# Side-chain chemistry of a minibinder against a Myxococcota GRAM domain-containing protein

The site on this GRAM domain-containing protein from Myxococcota mixes exposed hydrophobic side chains with polar strand residues and arginine-rich loops. A binder has to cover the greasy patches while finding partners for the charges and hydrogen-bonding groups between them. All structures and binding outcomes here come from computation, and none is measured.

Target sequence: MGFDAWWVPDVPLDDGEQVALEILANHTVSRWRAVGGKLALTDRRLRFRPNRVDRSLGGEVWSVPLDQIADVGRQPRTWNLFDGGLRTRLRVTTRDGAAHLFVVNRLGRVVDAIAAARGGLPV

Starting design, a helical minibinder of 84 residues: SREEFDKFLIEVSRKELEVQKEALRKIRENGGSKEEIEKLKEDVFEVYNMLESQLYYSKFPEEFMALKYEANALYDILEELLEQ

In silico complex, binder last:
């Protein structure tokens, strides 16, 4: 699919930062709003960037350092049309207790990749 | 306009889903590699992703919901095939 609205603006990485995974995603912001864009896992952080259309509608960048991720898992399907619940979602729990939900393709691969990236961090 | 954009998204989504359903039919009849099924699933996900984020702004929410359901159903079928 070659629709230009899928385009996601580049945002610079830190010096030496390496991208391990970058995928199309929806960030479920609330039960009535999802933001389309790309989720990127690097050697330092997990970062979501809205596509151009969703950014113009107020979609925001979301970023969390790997050492601030308390847990990575799955959020079960609700079969609700309006909360991203038609899919099992990626759930990222940050150390402040907040849960962040993303609809992604190849969910198992994404969960495993984040877990592996976190497993390399000192405790 | 938003209305023109939404009509365009509906048209694109319908055309893509028809192509994707035909590709699935051929995979079921002739078999397909895991790579082919993964690629098709990724293509379906792109349609789903667009519909999911744009539903809340759509001037045609019922049509967006219907197309989203179609894409979701197709995605489920493709995931099931990958597990065989």
């Amino acid at each position: 699919m070659g629709f230009d609205a899928w385009w996601v603006p580049d945002v610079p990485l830190d010096d030496g930062e390496q991208v391990a995974l970058e995928i199309l995603a929806n960030h479920t912001v609330s039960r009535w709003r999802a933001v389309g864009g790309k989720l990127a896992l690097t050697d330092r952080r997990l970062r979501f960037r809205p596509n151009r259309v969703d950014r113009s509608l107020g979609g925001e960048v979301w970023s969390v350092p790997l050492d601030q991720i308390a847990d990575v898992g799955r959020q079960p399907r609700t079969w609700n049309l309006f909360d991203g619940g038609l899919r099992t979602r990626l759930r990222v729990t940050t150390r402040d207790g907040a849960a962040h939900l993303f609809v992604v393709n190849r969910l198992g691969r994404v969960v495993d990749a984040i877990a592996a990236a976190r497993g390399g961090l000192p405790v | 306009s938003r209305e023109e954009f939404d009509k365009f998204l509906i048209e694109v989504s319908r055309k893509e889903l028809e192509v994707q359903k035909e590709a699935l039919r051929k995979i079921r009849e002739n078999g397909g590699s895991k790579e082919e099924i993964e690629k098709l699933k990724e293509d379906v996900f792109e349609v789903y992703n667009m519909l999911e984020s744009q539903l809340y702004y759509s001037k045609f929410p019922e049509e967006f919901m219907a197309l989203k359901y179609e894409a979701n159903a197709l995605y489920d079928i493709l995931e099931e095939l990958l597990e065989q």

Each round mutates the reference, meaning the best design so far, and is compared with it. Mutations are always in the binder, which meets the target mainly through helices 2 and 3.

## 1. Phe8Gly + Phe45Asn + Glu52Leu + Gln54Glu

In the starting design, Phe8 of helix 1 rests on target Phe3. On helix 2, Phe45 covers target Leu24, Val103, Val104 and Asn105, Glu52 lies against target Asn26, and Gln54 hydrogen-bonds to target Asp54.

Modelled in complex with the target, the variant is seemingly a much weaker binder, and it has no reliable pose. Removing two aromatic rings and putting an acid beside an aspartate could each hurt, but their effects cannot be separated. The starting design remains the reference.

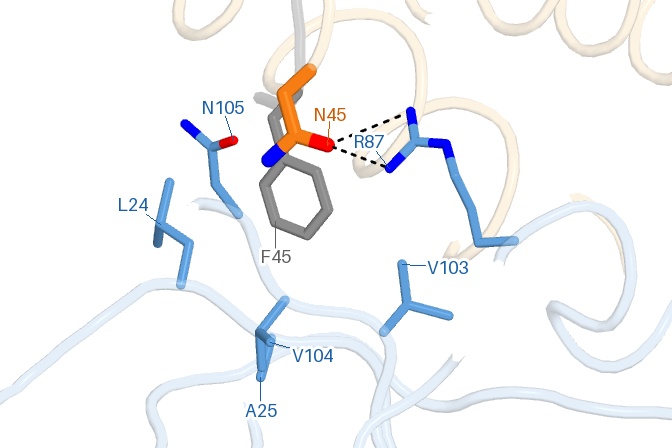
Phe45Asn near target Leu24, Val103, Val104 and Asn105, with the old side chain in gray, the new one in orange and target residues in blue. Dashes in these pictures mark polar contacts in a single prediction; the text goes by what most predictions agree on, which may be fewer bonds.

## 2. Glu52Asn

Glu52 touches target Asn26 without hydrogen-bonding to it. Following Glu52Asn, the binder is predicted to bind more strongly, and the variant becomes the reference.

Asn52 keeps the contact and adds a hydrogen bond to Asn26. A short, neutral amide that can both donate and accept probably suits this spot better than a carboxylate. Nearby, binder Tyr48 gains target Val103, while binder Tyr56 loses target Ala34 and Phe82.

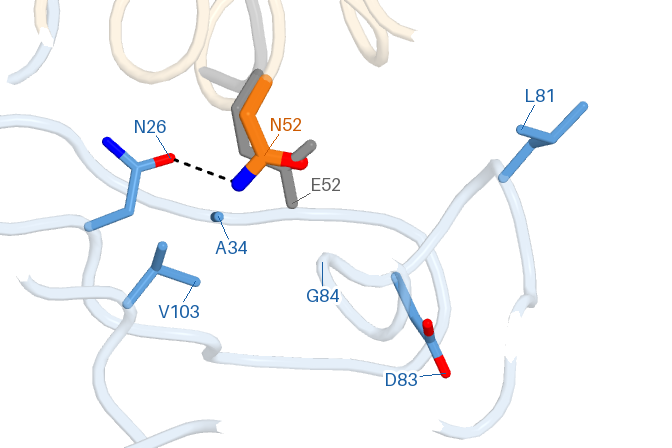
Glu52Asn with target Asn26, Ala34 and Val103.

## 3. Tyr56Pro

Tyr56, on helix 2, leans against target Trp32 and Arg33. With proline here, the complex is predicted to be less stable, so the reference stands.

Pro56 touches target Phe82 instead, and binder Tyr48 loses target Leu86 and Val103. Proline lacks a backbone NH and may distort the helix, which would account for changes two turns away.

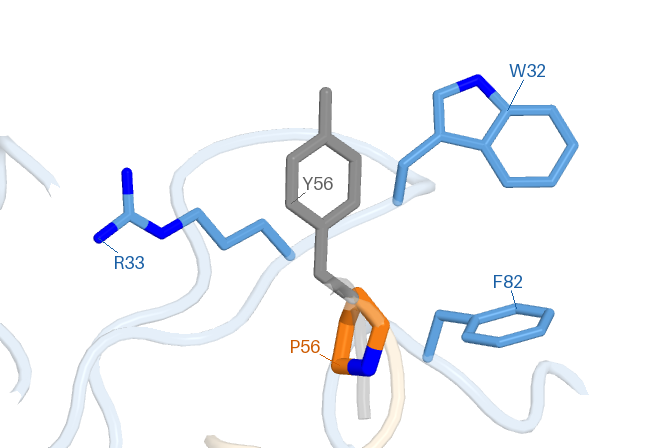
Tyr56Pro with target Trp32, Arg33 and Phe82.

## 4. Asn49His + Tyr56Ala + Lys68Leu + Asn72Ser

Asn49, on helix 2, hydrogen-bonds with target Asn26, and Tyr56 meets target Trp32 and Arg33. On helix 3, Lys68 bonds to the backbone of target Leu81, Asn72 bonds to target Arg87, and both touch target Leu86.

The modelled complex holds together more tightly than the reference, and all four mutations are carried forward.

His49 spreads over target Leu24, Ala25, Asn26 and Gly36, bonding to the backbones of Ala25 and Gly37, while its own backbone still bonds to Asn26. Leu68 makes a hydrophobic contact with Leu81. Ser72 keeps Leu86 and bonds to Arg87 through both side chain and backbone. Ala56 only grazes Trp32, suggesting that the trouble in round 3 is proline rather than the missing ring. No single mutation can be credited with the gain.

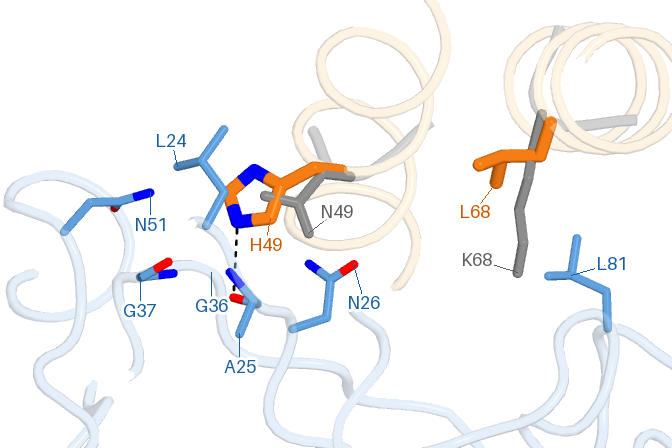
Asn49His and Lys68Leu with target Leu24, Ala25, Asn26, Gly36, Gly37 and Leu81.

## 5. Tyr48Arg

Tyr48, on helix 2, lies against target Leu86 and Arg87. In the prediction, Tyr48Arg seems inconsequential for binding, and it is not kept.

Arg48 touches Arg87 and target Val103 and hydrogen-bonds to target Asn26, which binder Asn52 releases. The long side chain appears to trade one set of contacts for an equivalent one.

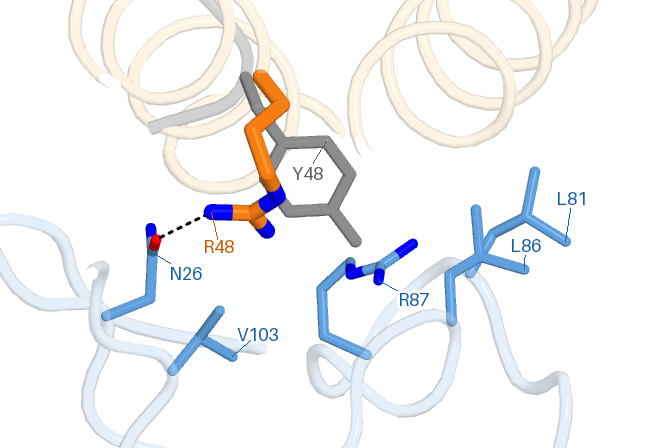
Tyr48Arg with target Asn26, Leu86, Arg87 and Val103.

## 6. Arg2Lys + Tyr48Met + Leu68Ile + Glu79Arg

Arg2 brushes target Leu57, Tyr48 meets target Leu86 and Arg87, and Leu68 touches target Leu81. Glu79, on helix 3, forms a salt bridge with Arg87.

The modelled variant appears to be a far weaker binder and is dropped. Its placement is too uncertain to assign contacts. Reversing the charge that faces Arg87 is a plausible cause, though it is not tested alone.

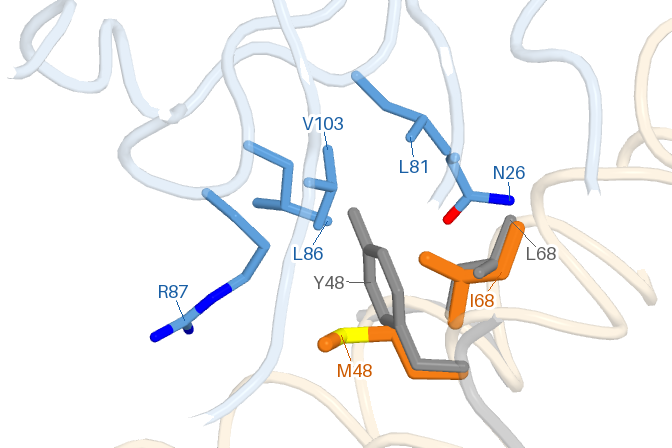
Tyr48Met and Leu68Ile laid onto the earlier design's pose, with target Leu81, Leu86 and Arg87.

## 7. Glu46Met + Tyr48Arg + Gln54Met + Tyr57Trp

Along helix 2, Glu46 touches target Leu24, and Tyr48 target Leu86 and Arg87. Gln54 now only skims target Val53, Asp54 and Leu57, while Tyr57 bonds to target Arg33 and touches Leu57.

After these mutations the binder is expected to bind more weakly, and none is retained. Met46 keeps Leu24, Met54 meets Val53, and Arg48 again bonds to target Asn26. Trp57 keeps both neighbours but loses the hydrogen bond, and binder His49 loses its bond to target Gly37. Since Tyr48Arg alone is neutral, the other mutations or their combination are probably responsible.

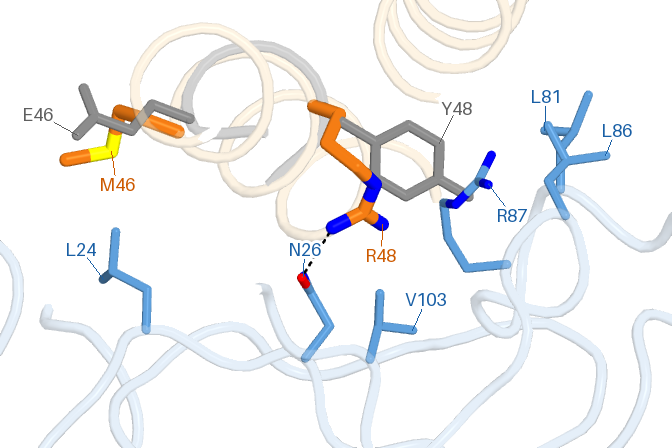
Tyr48Arg and Glu46Met with target Leu24, Asn26, Leu86 and Arg87.

## 8. Tyr48Asp + Leu55Ile + Tyr69Phe + Asp76Thr

Tyr48 contacts target Leu86 and Arg87, Leu55 target Leu81, and Tyr69 both of those leucines. Asp76, on helix 3, forms salt bridges with target Arg77 and Arg87.

With these changes the computed complex is much less stable, and the reference is unchanged. No dependable pose emerges. Losing the acid at 76 and the bulk at 48 may both contribute.

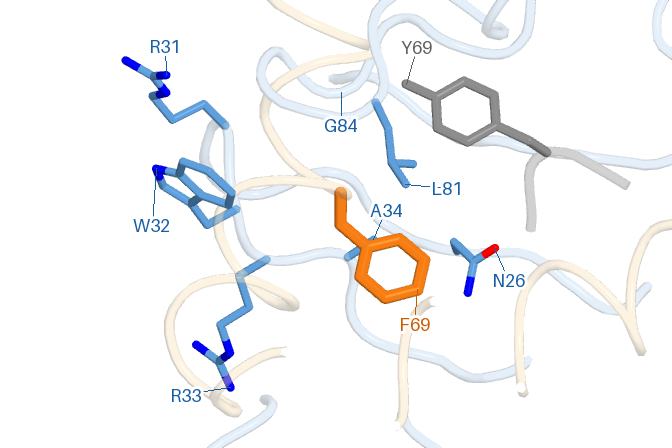
Tyr69Phe laid onto the earlier design's pose, with target Trp32, Arg33 and Leu81.

## 9. Arg2Lys + Lys41Leu + Glu46Ala + Ser53Tyr

Glu46 touches target Leu24. The others make only glancing contacts with the target: Arg2 with Leu57, Lys41 with Asn105 and Arg106, and Ser53 with Asn26, Ala34, Gly36 and Asp54.

The complex is predicted to be about as tight as the reference, which stays. Leu41 reaches Arg106 and Tyr53 settles against target Gly36, Asn51 and Val53, while Ala46 hardly meets Leu24 and Lys2 has no lasting contact. These positions seem tolerant, although gains and losses could be cancelling.

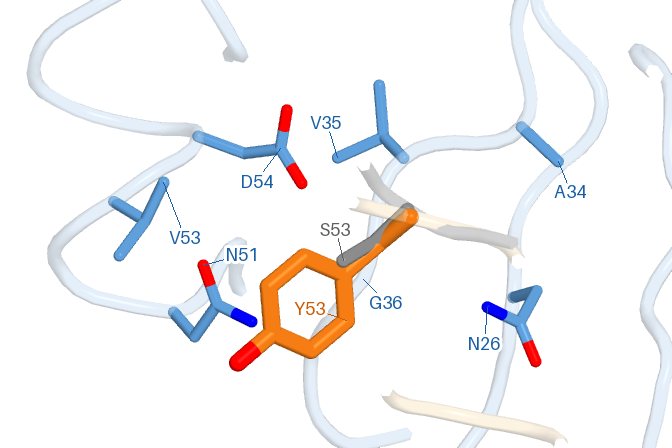
Ser53Tyr with target Gly36, Asn51, Val53 and Asp54.

## 10. Tyr57His + Phe60Lys + Met65Ala + Tyr69Ile

Tyr57 bonds to target Arg33 and touches target Leu57, and Phe60 sits in a loop without a regular target partner. On helix 3, Met65 meets target Leu81 and Phe82, and Tyr69 target Leu81 and Leu86.

This set seems to make little difference to modelled binding and is not adopted. His57 preserves the Arg33 bond, Ile69 keeps Leu81, Ala65 only brushes it, and Lys60 stays clear. Binder Leu55 picks up Phe82, perhaps compensating for the smaller side chains.

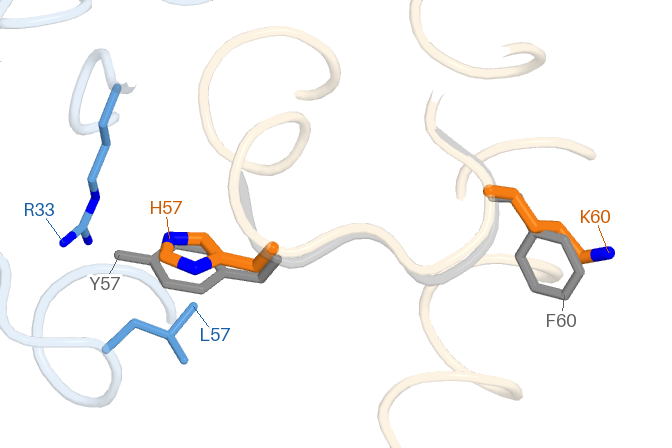
Tyr57His and Phe60Lys with target Arg33 and Leu57.

## 11. Glu42Gln + Phe45Ser + Ala56Asn + Met65Ser

Glu42 grazes target Asn105, and Ala56 target Trp32. Phe45 covers target Leu24, Val103, Val104 and Asn105, and Met65 meets target Leu81 and Phe82.

In the model this variant is seemingly a weaker binder, so it is set aside. Gln42 bonds to Asn105, while Asn56 and Ser65 make only faint contacts. Ser45 bonds to target Arg87 but leaves the leucine and valines, and binder His49 loses its bonds to target Ala25 and Gly37. The new polar contacts apparently do not repay these losses.

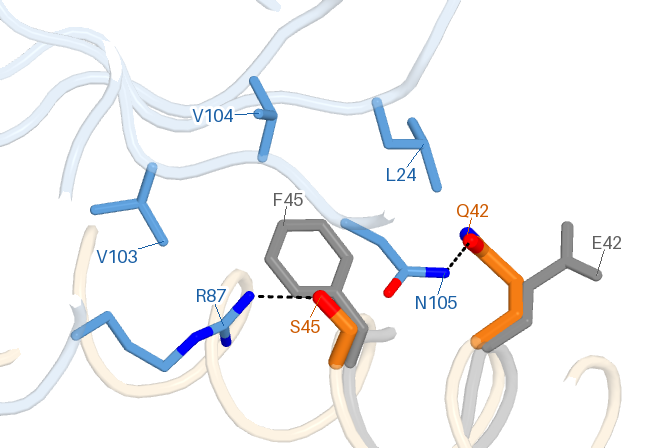
Phe45Ser and Glu42Gln with target Leu24, Arg87, Val103, Val104 and Asn105.

## 12. Phe45Ser

Here only Phe45, over the target's Leu24, Val103, Val104 and Asn105, is replaced. Following Phe45Ser, the binder is predicted to bind far more weakly, and the reference keeps its phenylalanine.

Ser45 again bonds to target Arg87 and touches Asn105, and binder His49 again loses its Ala25 and Gly37 bonds. The ring likely both buries the hydrophobic patch and steadies the next helical turn. The milder loss in round 11 hints that the accompanying mutations there partly compensate.

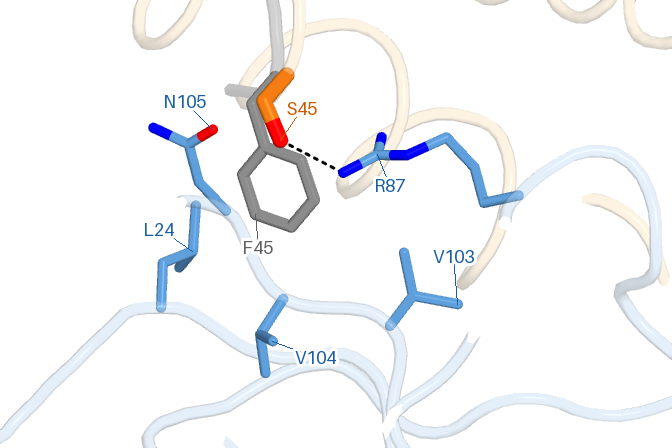
Phe45Ser with target Leu24, Arg87, Val103, Val104 and Asn105.

## 13. Tyr75Lys

Tyr75, on helix 3, lies against target Arg87 and Asn105 and hydrogen-bonds to Asn105 and the backbone of target Arg106. With lysine here, the modelled complex is less stable, and the tyrosine stays.

Lys75 still bonds to Asn105, but it loses the Arg106 bond and brings a positive charge close to Arg87. Repulsion and the missing ring probably both matter.

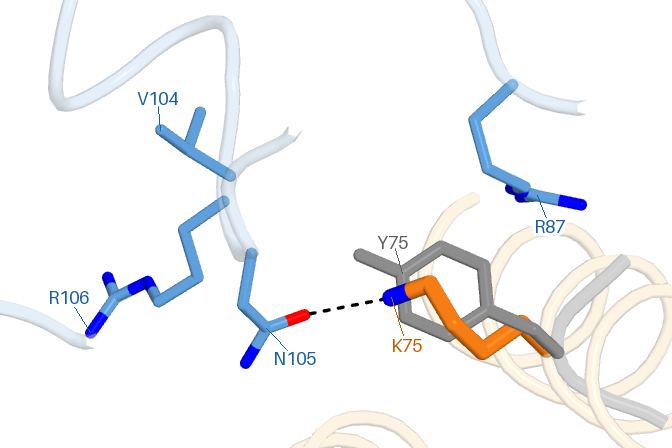
Tyr75Lys with target Arg87, Asn105 and Arg106.

## 14. Asp76Trp

Asp76 pairs with target Arg77 and Arg87. The Asp76Trp complex is computed to be less tight than the reference and is not pursued.

Trp76 makes only slight contact with either arginine. Although an indole can stack with a guanidinium group, here it seems a poor substitute for the salt bridges.

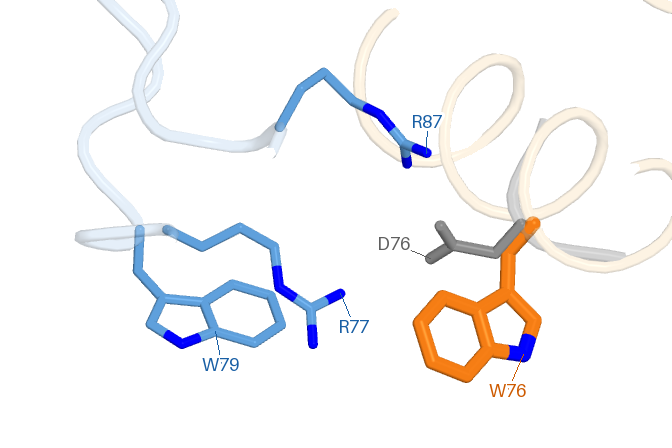
Asp76Trp with target Arg77, Trp79 and Arg87.

## 15. Lys41Leu + Tyr48Asp + Ser53Leu + Asp76Trp

Lys41 skims target Asn105 and Arg106, and Ser53 the area around target Gly36. Tyr48 touches target Leu86 and Arg87, and Asp76 pairs with target Arg77 and Arg87.

Together the mutations seem strongly unfavorable to predicted binding, and they are discarded. Leu41 remains marginal, Leu53 touches Gly36, and Trp76 bonds to the Leu86 backbone. Asp48 forms a salt bridge with Arg87, but binder His49 loses its bonds to target Ala25 and Gly37. An acid at 48 apparently cannot stand in for the one at 76, at least in this combination.

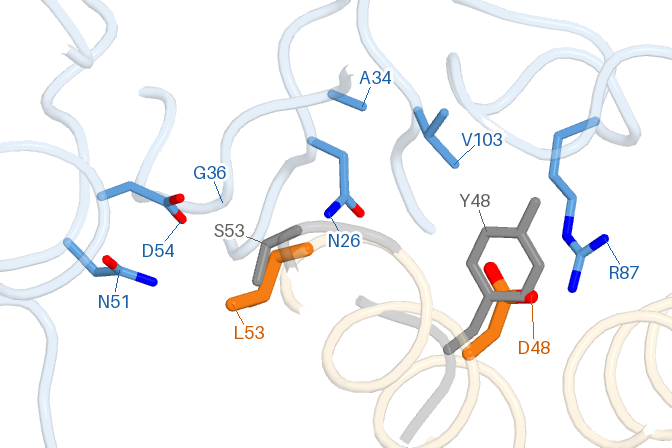
Ser53Leu and Tyr48Asp with target Asn26, Gly36 and Arg87.

## 16. Tyr69His

Tyr69 rests on target Leu81 and Leu86. Modelled with the target, the Tyr69His variant is seemingly no different as a binder, so the reference remains.

His69 touches the same leucines, and contacts elsewhere are unchanged. Modest cover seems enough here, consistent with the isoleucine in round 10.

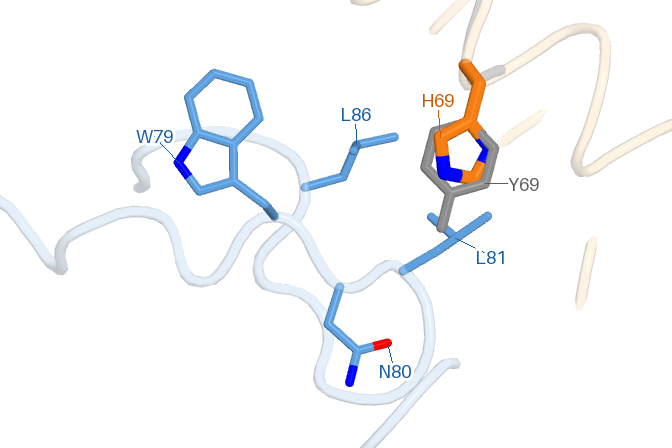
Tyr69His with target Trp79, Leu81 and Leu86.

## 17. Phe45Tyr + Leu55Tyr + Leu68Lys + Tyr75Arg

Phe45 covers target Leu24 and Val103 through Asn105, and Leu55 and Leu68 both touch target Leu81. Tyr75 engages target Arg87, Asn105 and Arg106.

The mutated binder is expected to bind much more weakly and is not carried forward. Tyr45 adds hydrogen bonds to target Asn26 and Val103 but loses Val104. Tyr55 turns to target Trp32 and Lys68 to target Leu86, both leaving Leu81. Arg75 bonds to Val104 and Asn105 but, like Lys75, sits near Arg87. Like charges and lost hydrophobic cover may outweigh the added bonds.

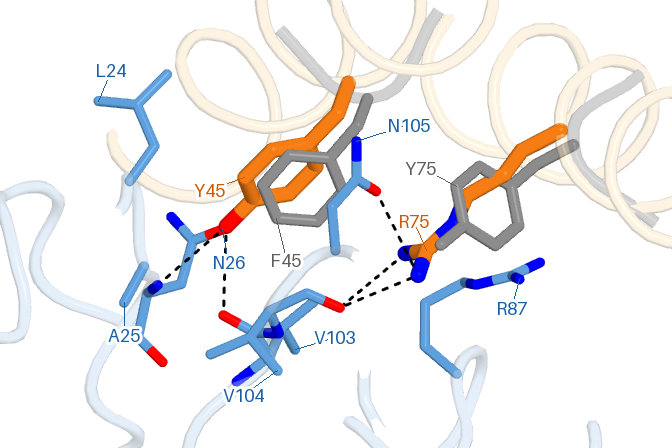
Phe45Tyr and Tyr75Arg with target Leu24, Asn26, Arg87, Val103 and Asn105.

## 18. Ser72Phe

Ser72 touches target Leu86 and hydrogen-bonds to target Arg87. Following Ser72Phe, the predicted complex is far less stable, and the serine stays.

Phe72 reaches target Arg77, Trp79, Leu86 and Arg87, yet makes no hydrogen bond to Arg87. Binder Tyr48 also loses Leu86, and binder Tyr75 its bond to target Arg106. The ring probably crowds a spot suited to a small polar group.

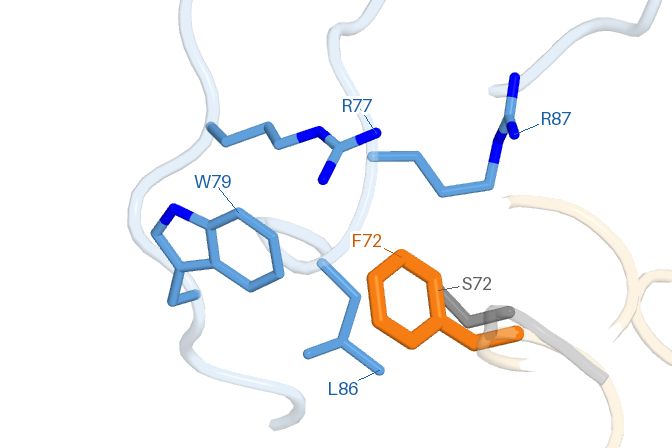
Ser72Phe with target Arg77, Trp79, Leu86 and Arg87.

## What the predictions favor for this target

The best design is the round 4 variant, which carries Asn49His + Glu52Asn + Tyr56Ala + Lys68Leu + Asn72Ser. It has a confidently modelled interface and is predicted to bind better than the starting design.

Final sequence: SREEFDKFLIEVSRKELEVQKEALRKIRENGGSKEEIEKLKEDVFEVYHMLNSQLAYSKFPEEFMALLYEASALYDILEELLEQ

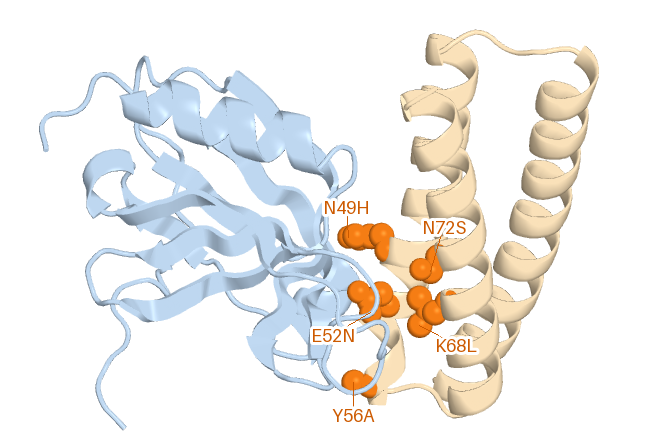
The whole final complex, with the target in pale blue, the binder in pale orange and side chains that differ from the start as orange spheres.

On helix 2, the predictions favor a large hydrophobic ring at binder position 45, over target Leu24, Val103 and Val104. Beside target Asn26 they favor asparagine over glutamate at 52. His49, which bonds to the target backbone, belongs to the best design but is never tested alone.

On helix 3, they favor side chains that complement target Arg87: a small polar residue at 72, tyrosine at 75 and an acid at 76 that also reaches target Arg77. The acid at 79 fits this pattern, on less direct evidence. Binder positions 55, 65, 68 and 69 cover the target's Leu81 loop, with some freedom at 65 and 69. Position 48 accepts tyrosine or arginine, and 57 tyrosine or histidine.

The predictions argue against serine at 45, proline at 56, a bulky ring at 72, positive charge at 75 and removal of the acid at 76. New contacts elsewhere do not appear to make up for uncovering the hydrophobic patch or depriving Arg87 of its partners.